# Editing an antibody Fv against a DivIVA domain-containing protein

The binder covered an acidic helix face on a DivIVA domain-containing protein from Actinomycetota, along with a histidine-bearing loop on one side and a second loop on the other. All structures and outcomes here were computed by structure prediction rather than measured, so real binding may differ.

Target: MRFRKVGALGRGYDVGQVDAFIARALGGGVSSAEIRSVGFDLRLGGYQVSAVDAALDRLEDDALNGEREGDRRGLGERGFVRDVTAQAQVLRARLARPHGDRFARGSMWERAYDVEQVDLLCDDIAEYFDGGTALSPDDLRGAVFATRRGSRGYSERAVDRFVDRVVAVMGRVS

Starting Fv: VH: EVQLQESGPSLVKPSQTLSLTCSVTGDSVAKKYWSWIRKFPGNKLEYMGYIYSNGDAYYHPSLKSRISITRDTSKNQHYLQLSSVTTEDTATYYCANFSLRYWGEGTLVTVSA VL: DIVLTQSPATLSVTPGDSVSLSCRASQSVNKLLHWYQQKSHESPRLLIKYASILVSGIPSRFSGSGSGTDFTLSINSVETEDFGMYFCQQLNDKPWTFGGGTKLEIK

Predicted complex (target, then binder):
């Protein structure tokens, strides 16, 4: 499976990371939870974020249907701990990106979230993972960001997916 | 631990340019946004501006014609320049990280003839 | 510009008293309001984020509440180390602004 790349000066998902994950997912080695939680580094000339996200949504749906047939009681305790640990590591990798570069920018005519407000919340999430703040799932669900146009802001979809993944991890470990 | 330290002259004459350095340890000037704040006599705080990770900056509108915030990522430092100062610019100047969790010690700059 | 009005300007108390400090915004700032403490000869210290989230390392006697335009910082059982200046700050609209401060002093 191959995705459209952004221009050489644009930022998109790391091609190698996406290709490796997609290959593993198509081979049946990836759970719906892993697909829901996966993240990729942004690179110059990478894959268009919207194209990859659309493919991930379909792969997640396919994986979920298979899981209803066979894998109902979860993965066992050892598998659960490994899954939660892998999700947390992906979230930490995104949080380590530079301010202004944590998420893909919005398309030219789309609504997007204020970059500064998102990055400030992300810094608070990073402190939560380091044991530094009393941040709750409800604080994250209630987060509000000012609207910006296009490349002046972060993609709403990318930010919303990330926040949802953080909330999910908070619920699984608390 | 993130640490910040301001340095520069404590006395500047009117009409000159105030220049301050913020040295950062424990975090990356290249990867983060970094802030300058000043506190006037009488305890009034003003958020002067911040530098983006790409080297561009945001400035308070009232200062925009006179302020410059720049950086040197190889030294892990960022800088404040305020031109055409008057006695009204006398204040304690702080650098801080973007969230204002970590502040430098502050440096008092007096503008006097 | 969003104006933050802090009241009272000065609050004189005895250690052990419980107090509330007010910050009122000229327009809604949602929950994008932080509180800072500044003691004499020290840099400001972040206490509360987003109106109510206590920063790690800050004593639990500090708490914050409010949203929109009216915000309160509460200190249960003031200790001698709590005397100093308290500032609110909004991050809803640029330029980001601070309140004029409340001085908490010993009676």

Binder residues are prefixed H: (heavy) or L: (light), and target residues have no prefix. Numbering is sequential along each chain, not an antibody scheme. The heavy chain initially met Pro98 and His99, both chains approached Glu116 and Glu127 on the helix, and the light chain reached Gln117, Asp124, Gly132 and Asp139. Each variant was compared with the parent sequence, meaning the best design up to that point.

## 1. H:Lys31 and L:Leu91

This variant had arginine in place of H:Lys31 (CDR-H1) and lysine in place of L:Leu91 (CDR-L3). H:Lys31 had rested on Pro98 and shared a backbone hydrogen bond with His99, while L:Leu91 grazed Gln117 and Leu120. Together, the edits increased predicted affinity, and both entered the parent sequence.

H:Arg31 kept those contacts and added a hydrogen bond to the Ala96 backbone. L:Lys91 remained marginal, though its charge may have suited the acidic surface. L:Asn92 lost its bond to Gln117, and L:Trp96 its packing on Glu116. Neither edit could be credited alone.

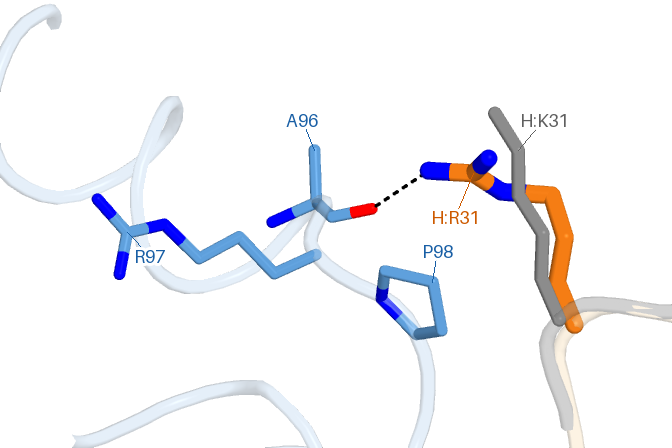
Arginine in place of H:Lys31 near Ala96, Arg97 and Pro98, with the old side chain gray, the new one orange and target residues blue. Each close-up shows one of several predicted models, with close polar atoms joined by dashes; the text follows the consensus of the predictions, so the two can differ.

## 2. H:Lys32 and H:Ser99

Histidine went in place of H:Lys32 (CDR-H1), which had lain against the target's His99, and phenylalanine in place of H:Ser99 (CDR-H3), which had brushed Leu120. The prediction was strongly affinity-reducing.

No reliable binding mode emerged. A bulky ring may have crowded the helix, or the lysine may have been missed.

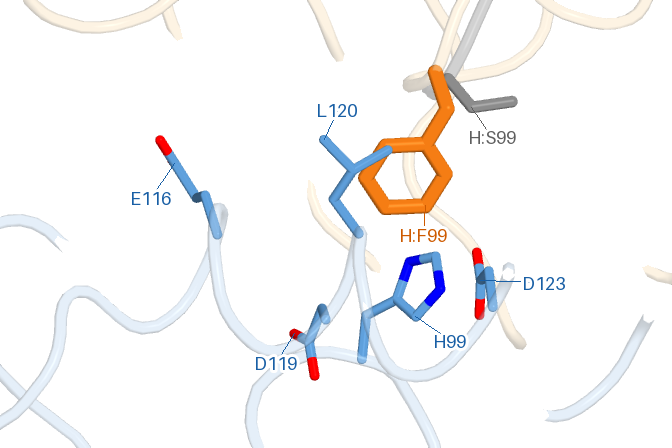
Phenylalanine in place of H:Ser99, with target residues His99, Glu116, Asp119, Leu120 and Asp123.

## 3. H:Arg31 and H:Lys32

Here came tyrosine in place of H:Arg31 and serine in place of H:Lys32, neighbors that had held Ala96, Pro98 and His99. The modelled complex was likely much looser than with the parent sequence.

Again the binder could not be placed with confidence. Removing two long, positive side chains plausibly weakened the hold on this loop.

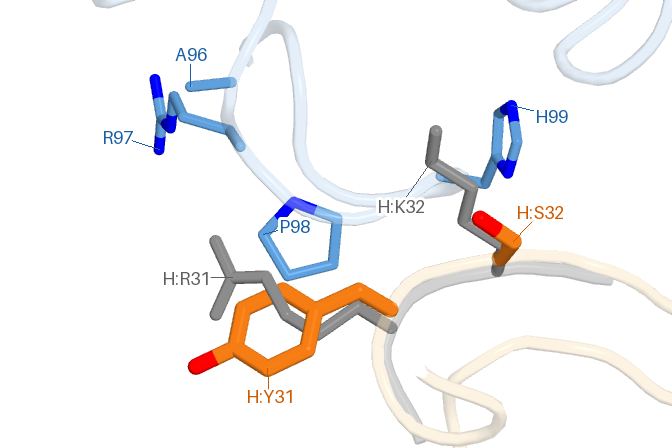
Tyrosine in place of H:Arg31 and serine in place of H:Lys32, beside Ala96 through His99.

## 4. H:Arg31 and L:Ile53

Asparagine went in place of both H:Arg31, the partner of Ala96, and L:Ile53 (CDR-L2), which had leaned on Asp139. This binder was expected to bind far less avidly.

H:Asn31 kept Pro98 and His99 but lost Ala96. L:Asn53 hardly reached Asp139, and L:Ser56 lost its packing and a hydrogen bond at Gly132. Loosening both edges of the site probably outweighed a new bond from the L:Lys91 backbone to Gln117.

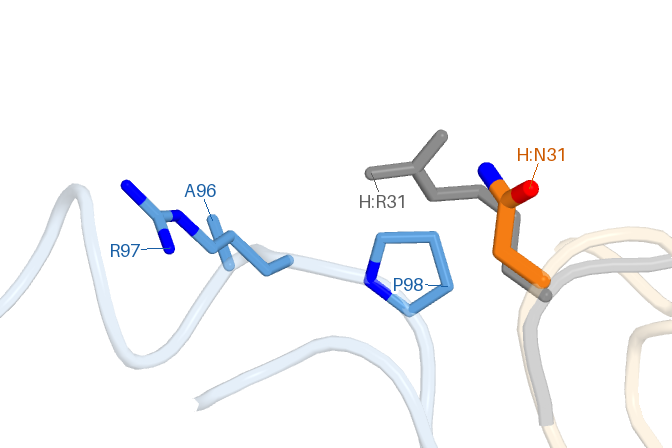
Asparagine in place of H:Arg31, near Ala96, Arg97 and Pro98.

## 5. H:Phe98

The sole edit was glycine in place of H:Phe98 (CDR-H3), whose ring had sat against His99, Glu116 and Leu120. In the model, it seemed to hurt badly.

No dependable complex formed. The ring had bridged the target's loop and helix, so glycine probably left a cavity and made CDR-H3 floppier.

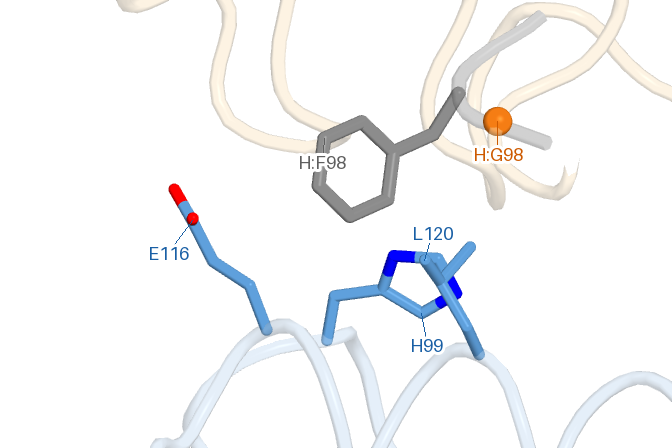
Glycine in place of H:Phe98, facing His99, Glu116 and Leu120.

## 6. H:Tyr52 and H:Ser53

CDR-H2 received arginine in place of H:Tyr52, which had skimmed Glu116, and threonine in place of H:Ser53, which had hydrogen-bonded to the His99 backbone. The result was a predicted gain in affinity, and both edits were carried forward.

H:Arg52 formed a salt bridge with Glu116. H:Thr53 kept the hydrogen bond and added packing on His99, presumably through its extra methyl group. Either could have contributed.

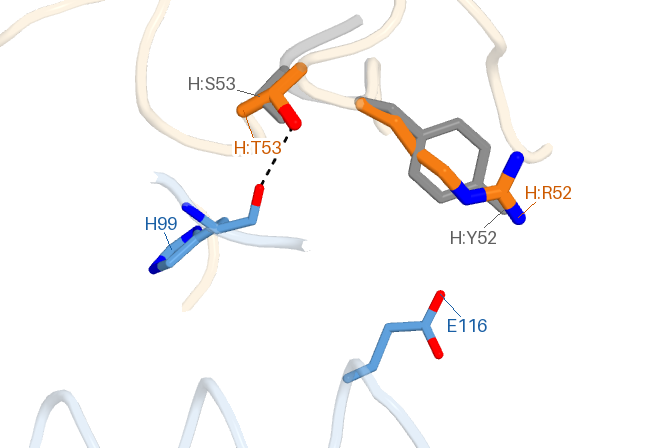
Arginine in place of H:Tyr52 and threonine in place of H:Ser53, near His99 and Glu116.

## 7. L:Lys91

Valine went in place of L:Lys91, which had only lightly touched Gln117 and Leu120. This decreased the binder's predicted affinity.

Valine still grazed Gln117 but no longer reached Leu120. Such faint contacts explained little, although lysine's length or its charge near the acidic helix may have mattered.

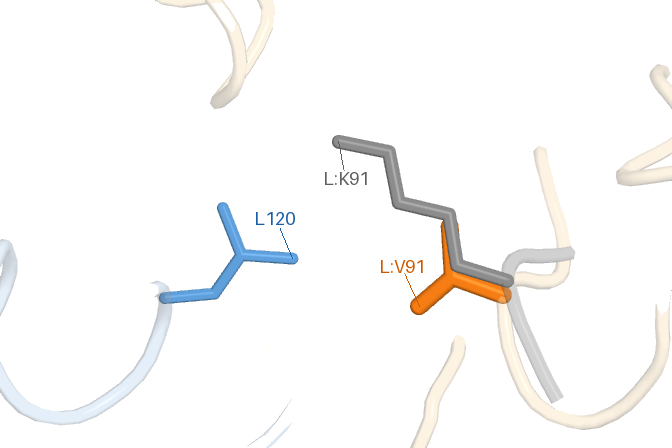
Valine in place of L:Lys91, near Leu120.

## 8. H:Tyr33 and L:Lys49

This variant had leucine in place of H:Tyr33 (CDR-H1) and arginine in place of L:Lys49 (framework). The tyrosine had contacted His99 and Glu116, and the lysine had formed salt bridges with Asp124 and Glu127. The pair was computed to be sharply affinity-reducing.

Both replacements kept their predecessors' contacts, and only the packing of L:Tyr50 on Asp124 disappeared. The contacts did not account for so large a drop.

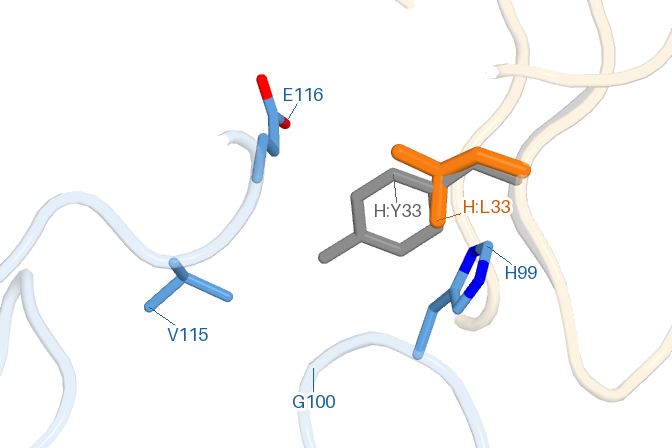
Leucine in place of H:Tyr33, with His99, Gly100, Val115 and Glu116.

## 9. H:Arg31 and H:Thr53

Asparagine went in place of H:Arg31 and serine in place of H:Thr53, residues that had bonded to the backbones of Ala96 and His99, respectively. The complex was predicted to be looser than with the parent sequence.

The Ala96 bond vanished, and serine kept its hydrogen bond without packing on His99. Reduced coverage of the loop was a plausible cause, though the edits could not be separated.

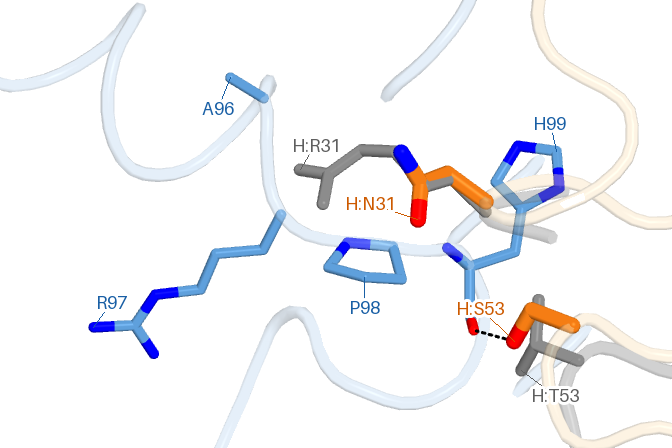
Asparagine in place of H:Arg31 and serine in place of H:Thr53, along Ala96 through His99.

## 10. L:Lys94

The edit was arginine in place of L:Lys94 (CDR-L3), a salt-bridge partner of Glu116. The binder was expected to bind about as avidly as the parent sequence, which was retained.

Arginine paired with both Asp114 and Glu116 but also approached the target's Arg148. The added attraction and repulsion may have cancelled.

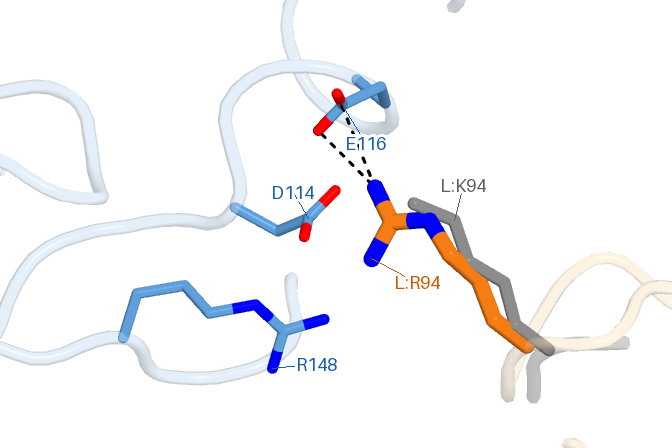
Arginine in place of L:Lys94, among Asp114, Glu116 and Arg148.

## 11. H:Tyr50

Glutamine went in place of H:Tyr50 (CDR-H2), which had both packed against Glu116 and hydrogen-bonded to it. The edit seemed to help predicted binding and joined the parent sequence.

Glutamine scarcely touched Glu116, but L:Lys49 gained a hydrogen bond to Thr133 and L:Trp96 settled against Leu120. Removing the ring may have let the Fv seat better, with the benefit appearing on the other chain.

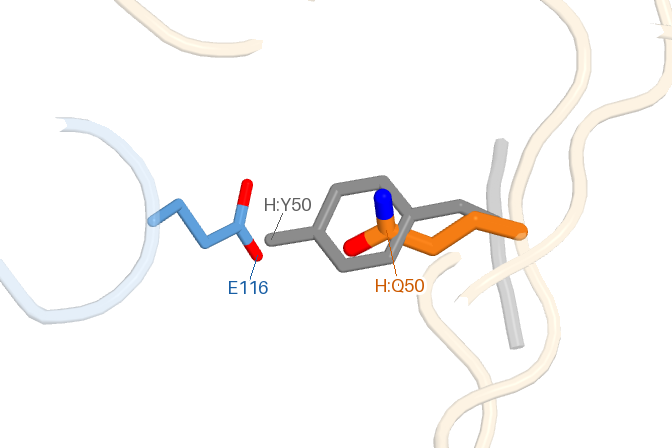
Glutamine in place of H:Tyr50, near Glu116.

## 12. H:Tyr33 and L:Lys49

This time there was threonine in place of H:Tyr33, which had packed on His99 and Glu116, and asparagine in place of L:Lys49, which had engaged Asp124, Glu127 and Thr133. The model indicated a loss in affinity.

H:Thr33 retained only its backbone bond to His99, and L:Asn49 only a hydrogen bond to Asp124. H:Gln50 gained a bond to Glu116 and H:Arg101 packed on Glu127, apparently too little to replace the missing ring and salt bridges.

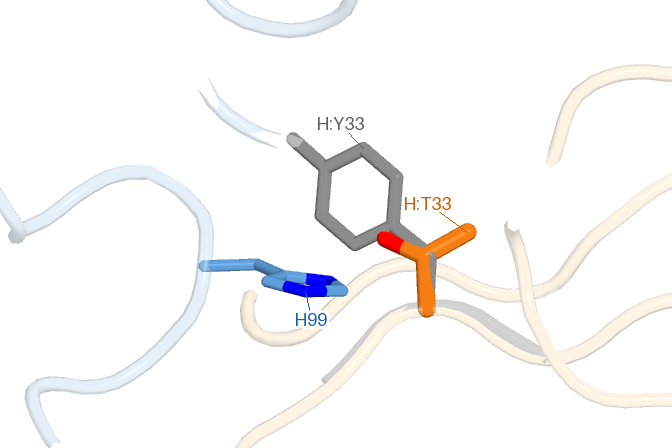
Threonine in place of H:Tyr33 near His99, with the old binder laid onto the new pose.

## 13. H:Arg31 and H:Arg52

Threonine went in place of H:Arg31, and lysine in place of H:Arg52. The arginines had supplied the Ala96 hydrogen bond and a Glu116 salt bridge, respectively. Predicted affinity was essentially unaltered, and the parent sequence stayed.

Both interactions disappeared, although H:Thr31 kept Pro98 and His99, and H:Phe98 picked up Asp119. Neither arginine contact appeared essential in this background.

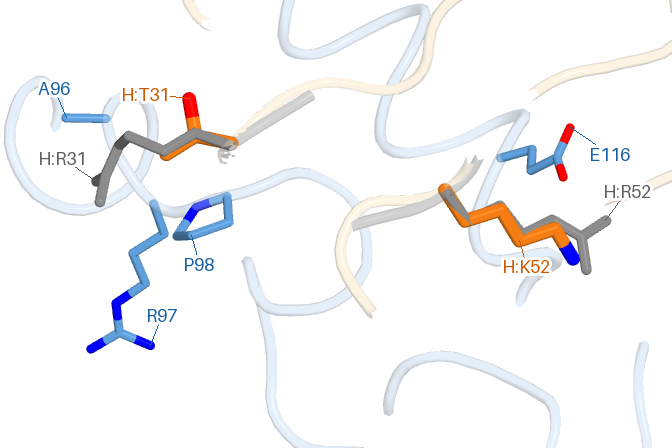
Threonine in place of H:Arg31 and lysine in place of H:Arg52, with Ala96, Arg97, Pro98 and Glu116.

## 14. H:Arg31 and H:Arg52

The same partners of Ala96 and Glu116 were edited, with glutamine in place of H:Arg31 and tyrosine in place of H:Arg52. The prediction was roughly affinity-neutral, and neither edit was kept.

The Ala96 bond and the salt bridge were lost, but H:Tyr52 and H:Gln50 both hydrogen-bonded to Glu116. H:Tyr33 traded its packing on Glu116 for a bond to the Gly100 backbone. These new polar contacts may have compensated.

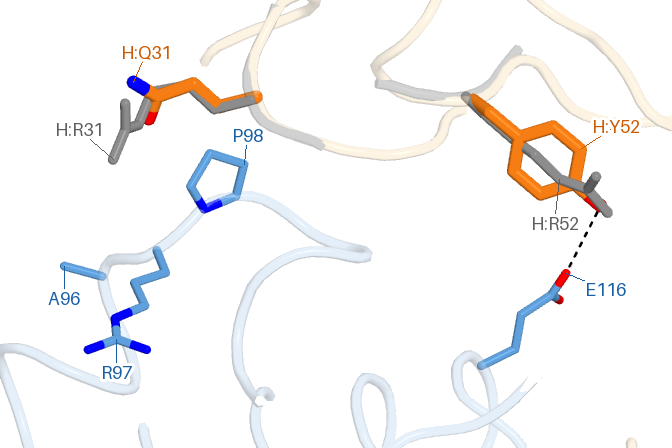
Glutamine in place of H:Arg31 and tyrosine in place of H:Arg52, with Ala96, Arg97, Pro98 and Glu116.

## 15. H:Phe98 and L:Asn92

Arginine went in place of H:Phe98, the ring between His99, Glu116 and Leu120. Glutamine went in place of L:Asn92 (CDR-L3), whose backbone was again bonded to Gln117 in the parent sequence. The modelled complex was likely far looser.

No trustworthy pose was found. Despite the nearby acids, arginine was probably a poor substitute for a ring against Leu120, though the glutamine could also have contributed.

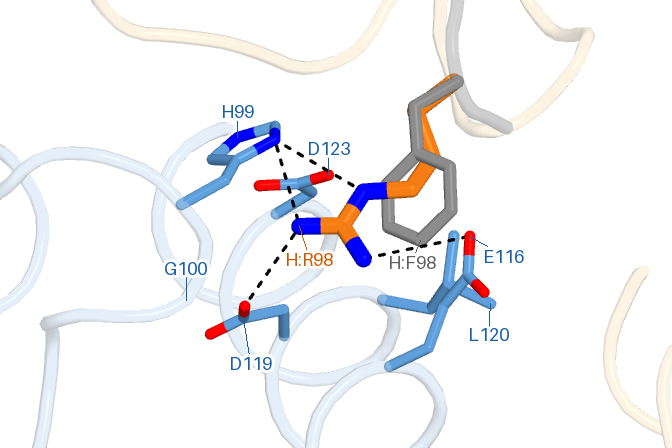
Arginine in place of H:Phe98, with His99, Gly100, Glu116, Asp119, Leu120 and Asp123.

## 16. L:Tyr50

This variant had phenylalanine in place of L:Tyr50 (CDR-L2), which had rested on Asp124 and hydrogen-bonded to it. It was expected to bind less avidly than the parent sequence.

The ring packed on Leu120 and Asp124, and H:Phe98 reached Asp119, but the hydrogen bond was gone, as was that of L:Lys49 to Thr133. Since only a hydroxyl was removed, its bond to Asp124 was probably worth more than the extra packing.

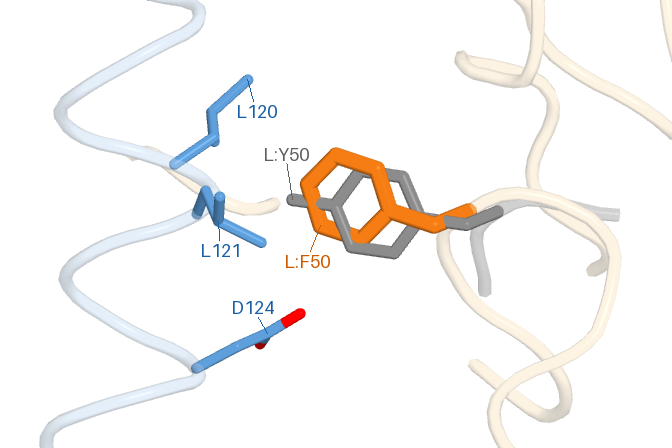
Phenylalanine in place of L:Tyr50, near Leu120, Leu121 and Asp124.

## 17. H:Lys32 and H:Phe98

Arginine went in place of H:Lys32, which had packed on His99, and tryptophan in place of H:Phe98, which had spanned His99, Glu116 and Leu120. The pair seemed to hurt predicted binding.

Both kept those contacts. H:Arg32 added a bond to the Arg97 backbone, H:Trp98 reached Asp119, and H:Gln50 bonded to Glu116. However, H:Arg32 approached the target's Arg102, and L:Asn92 lost its Gln117 bond. Charge repulsion or the larger ring may have outweighed the additions.

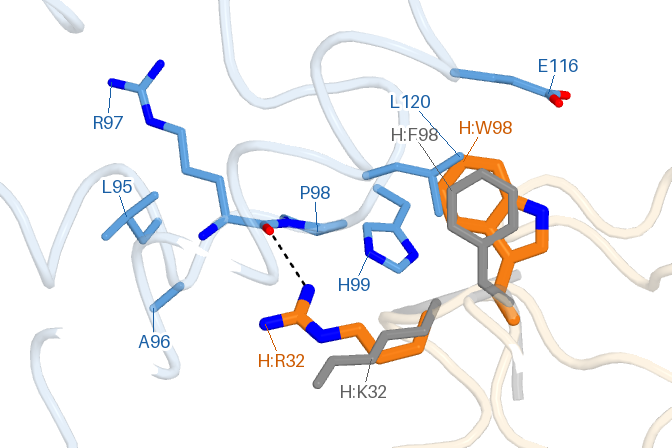
Arginine in place of H:Lys32 and tryptophan in place of H:Phe98, with Leu95 through His99, Glu116 and Leu120.

## The best design and what the target wants

Variant 11 was best overall, carrying H:Arg31, H:Gln50, H:Arg52, H:Thr53 and L:Lys91. Its interface was confidently modelled, and its predicted binding was far better than that of the starting Fv.

Final Fv: VH: EVQLQESGPSLVKPSQTLSLTCSVTGDSVARKYWSWIRKFPGNKLEYMGQIRTNGDAYYHPSLKSRISITRDTSKNQHYLQLSSVTTEDTATYYCANFSLRYWGEGTLVTVSA VL: DIVLTQSPATLSVTPGDSVSLSCRASQSVNKLLHWYQQKSHESPRLLIKYASILVSGIPSRFSGSGSGTDFTLSINSVETEDFGMYFCQQKNDKPWTFGGGTKLEIK

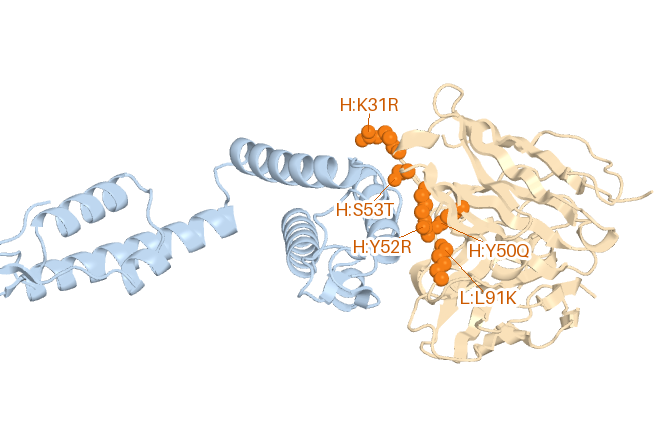
The final complex, with the target pale blue, the binder pale orange and side chains that differ from the start as orange spheres.

At the center, the predictions favored an aromatic ring, H:Phe98, bridging His99 and Leu120. On the acidic helix they favored positive charges and hydrogen-bond donors: L:Tyr50 at Asp124, L:Lys49 at Asp124 and Glu127, and lysine or arginine at L:94 facing Glu116. Single edits also supported lysine over valine at L:91 and glutamine over tyrosine at H:50.

Along the Pro98–His99 loop, the favored designs combined backbone hydrogen bonds with close packing from H:Lys32, H:Tyr33 and H:Thr53. Support for these residues, and for L:Lys49 and L:Ile53, came only from paired edits. H:31 and H:52 tolerated some alternatives to arginine, although both variants with asparagine at H:31 fell behind.

The predictions argued against removing the central ring, dropping the L:Tyr50 hydroxyl or shortening side chains at both edges together. They also suggested caution with bulk at H:99 and with positive charges near the target's Arg102 and Arg148, where added contacts brought no predicted gain.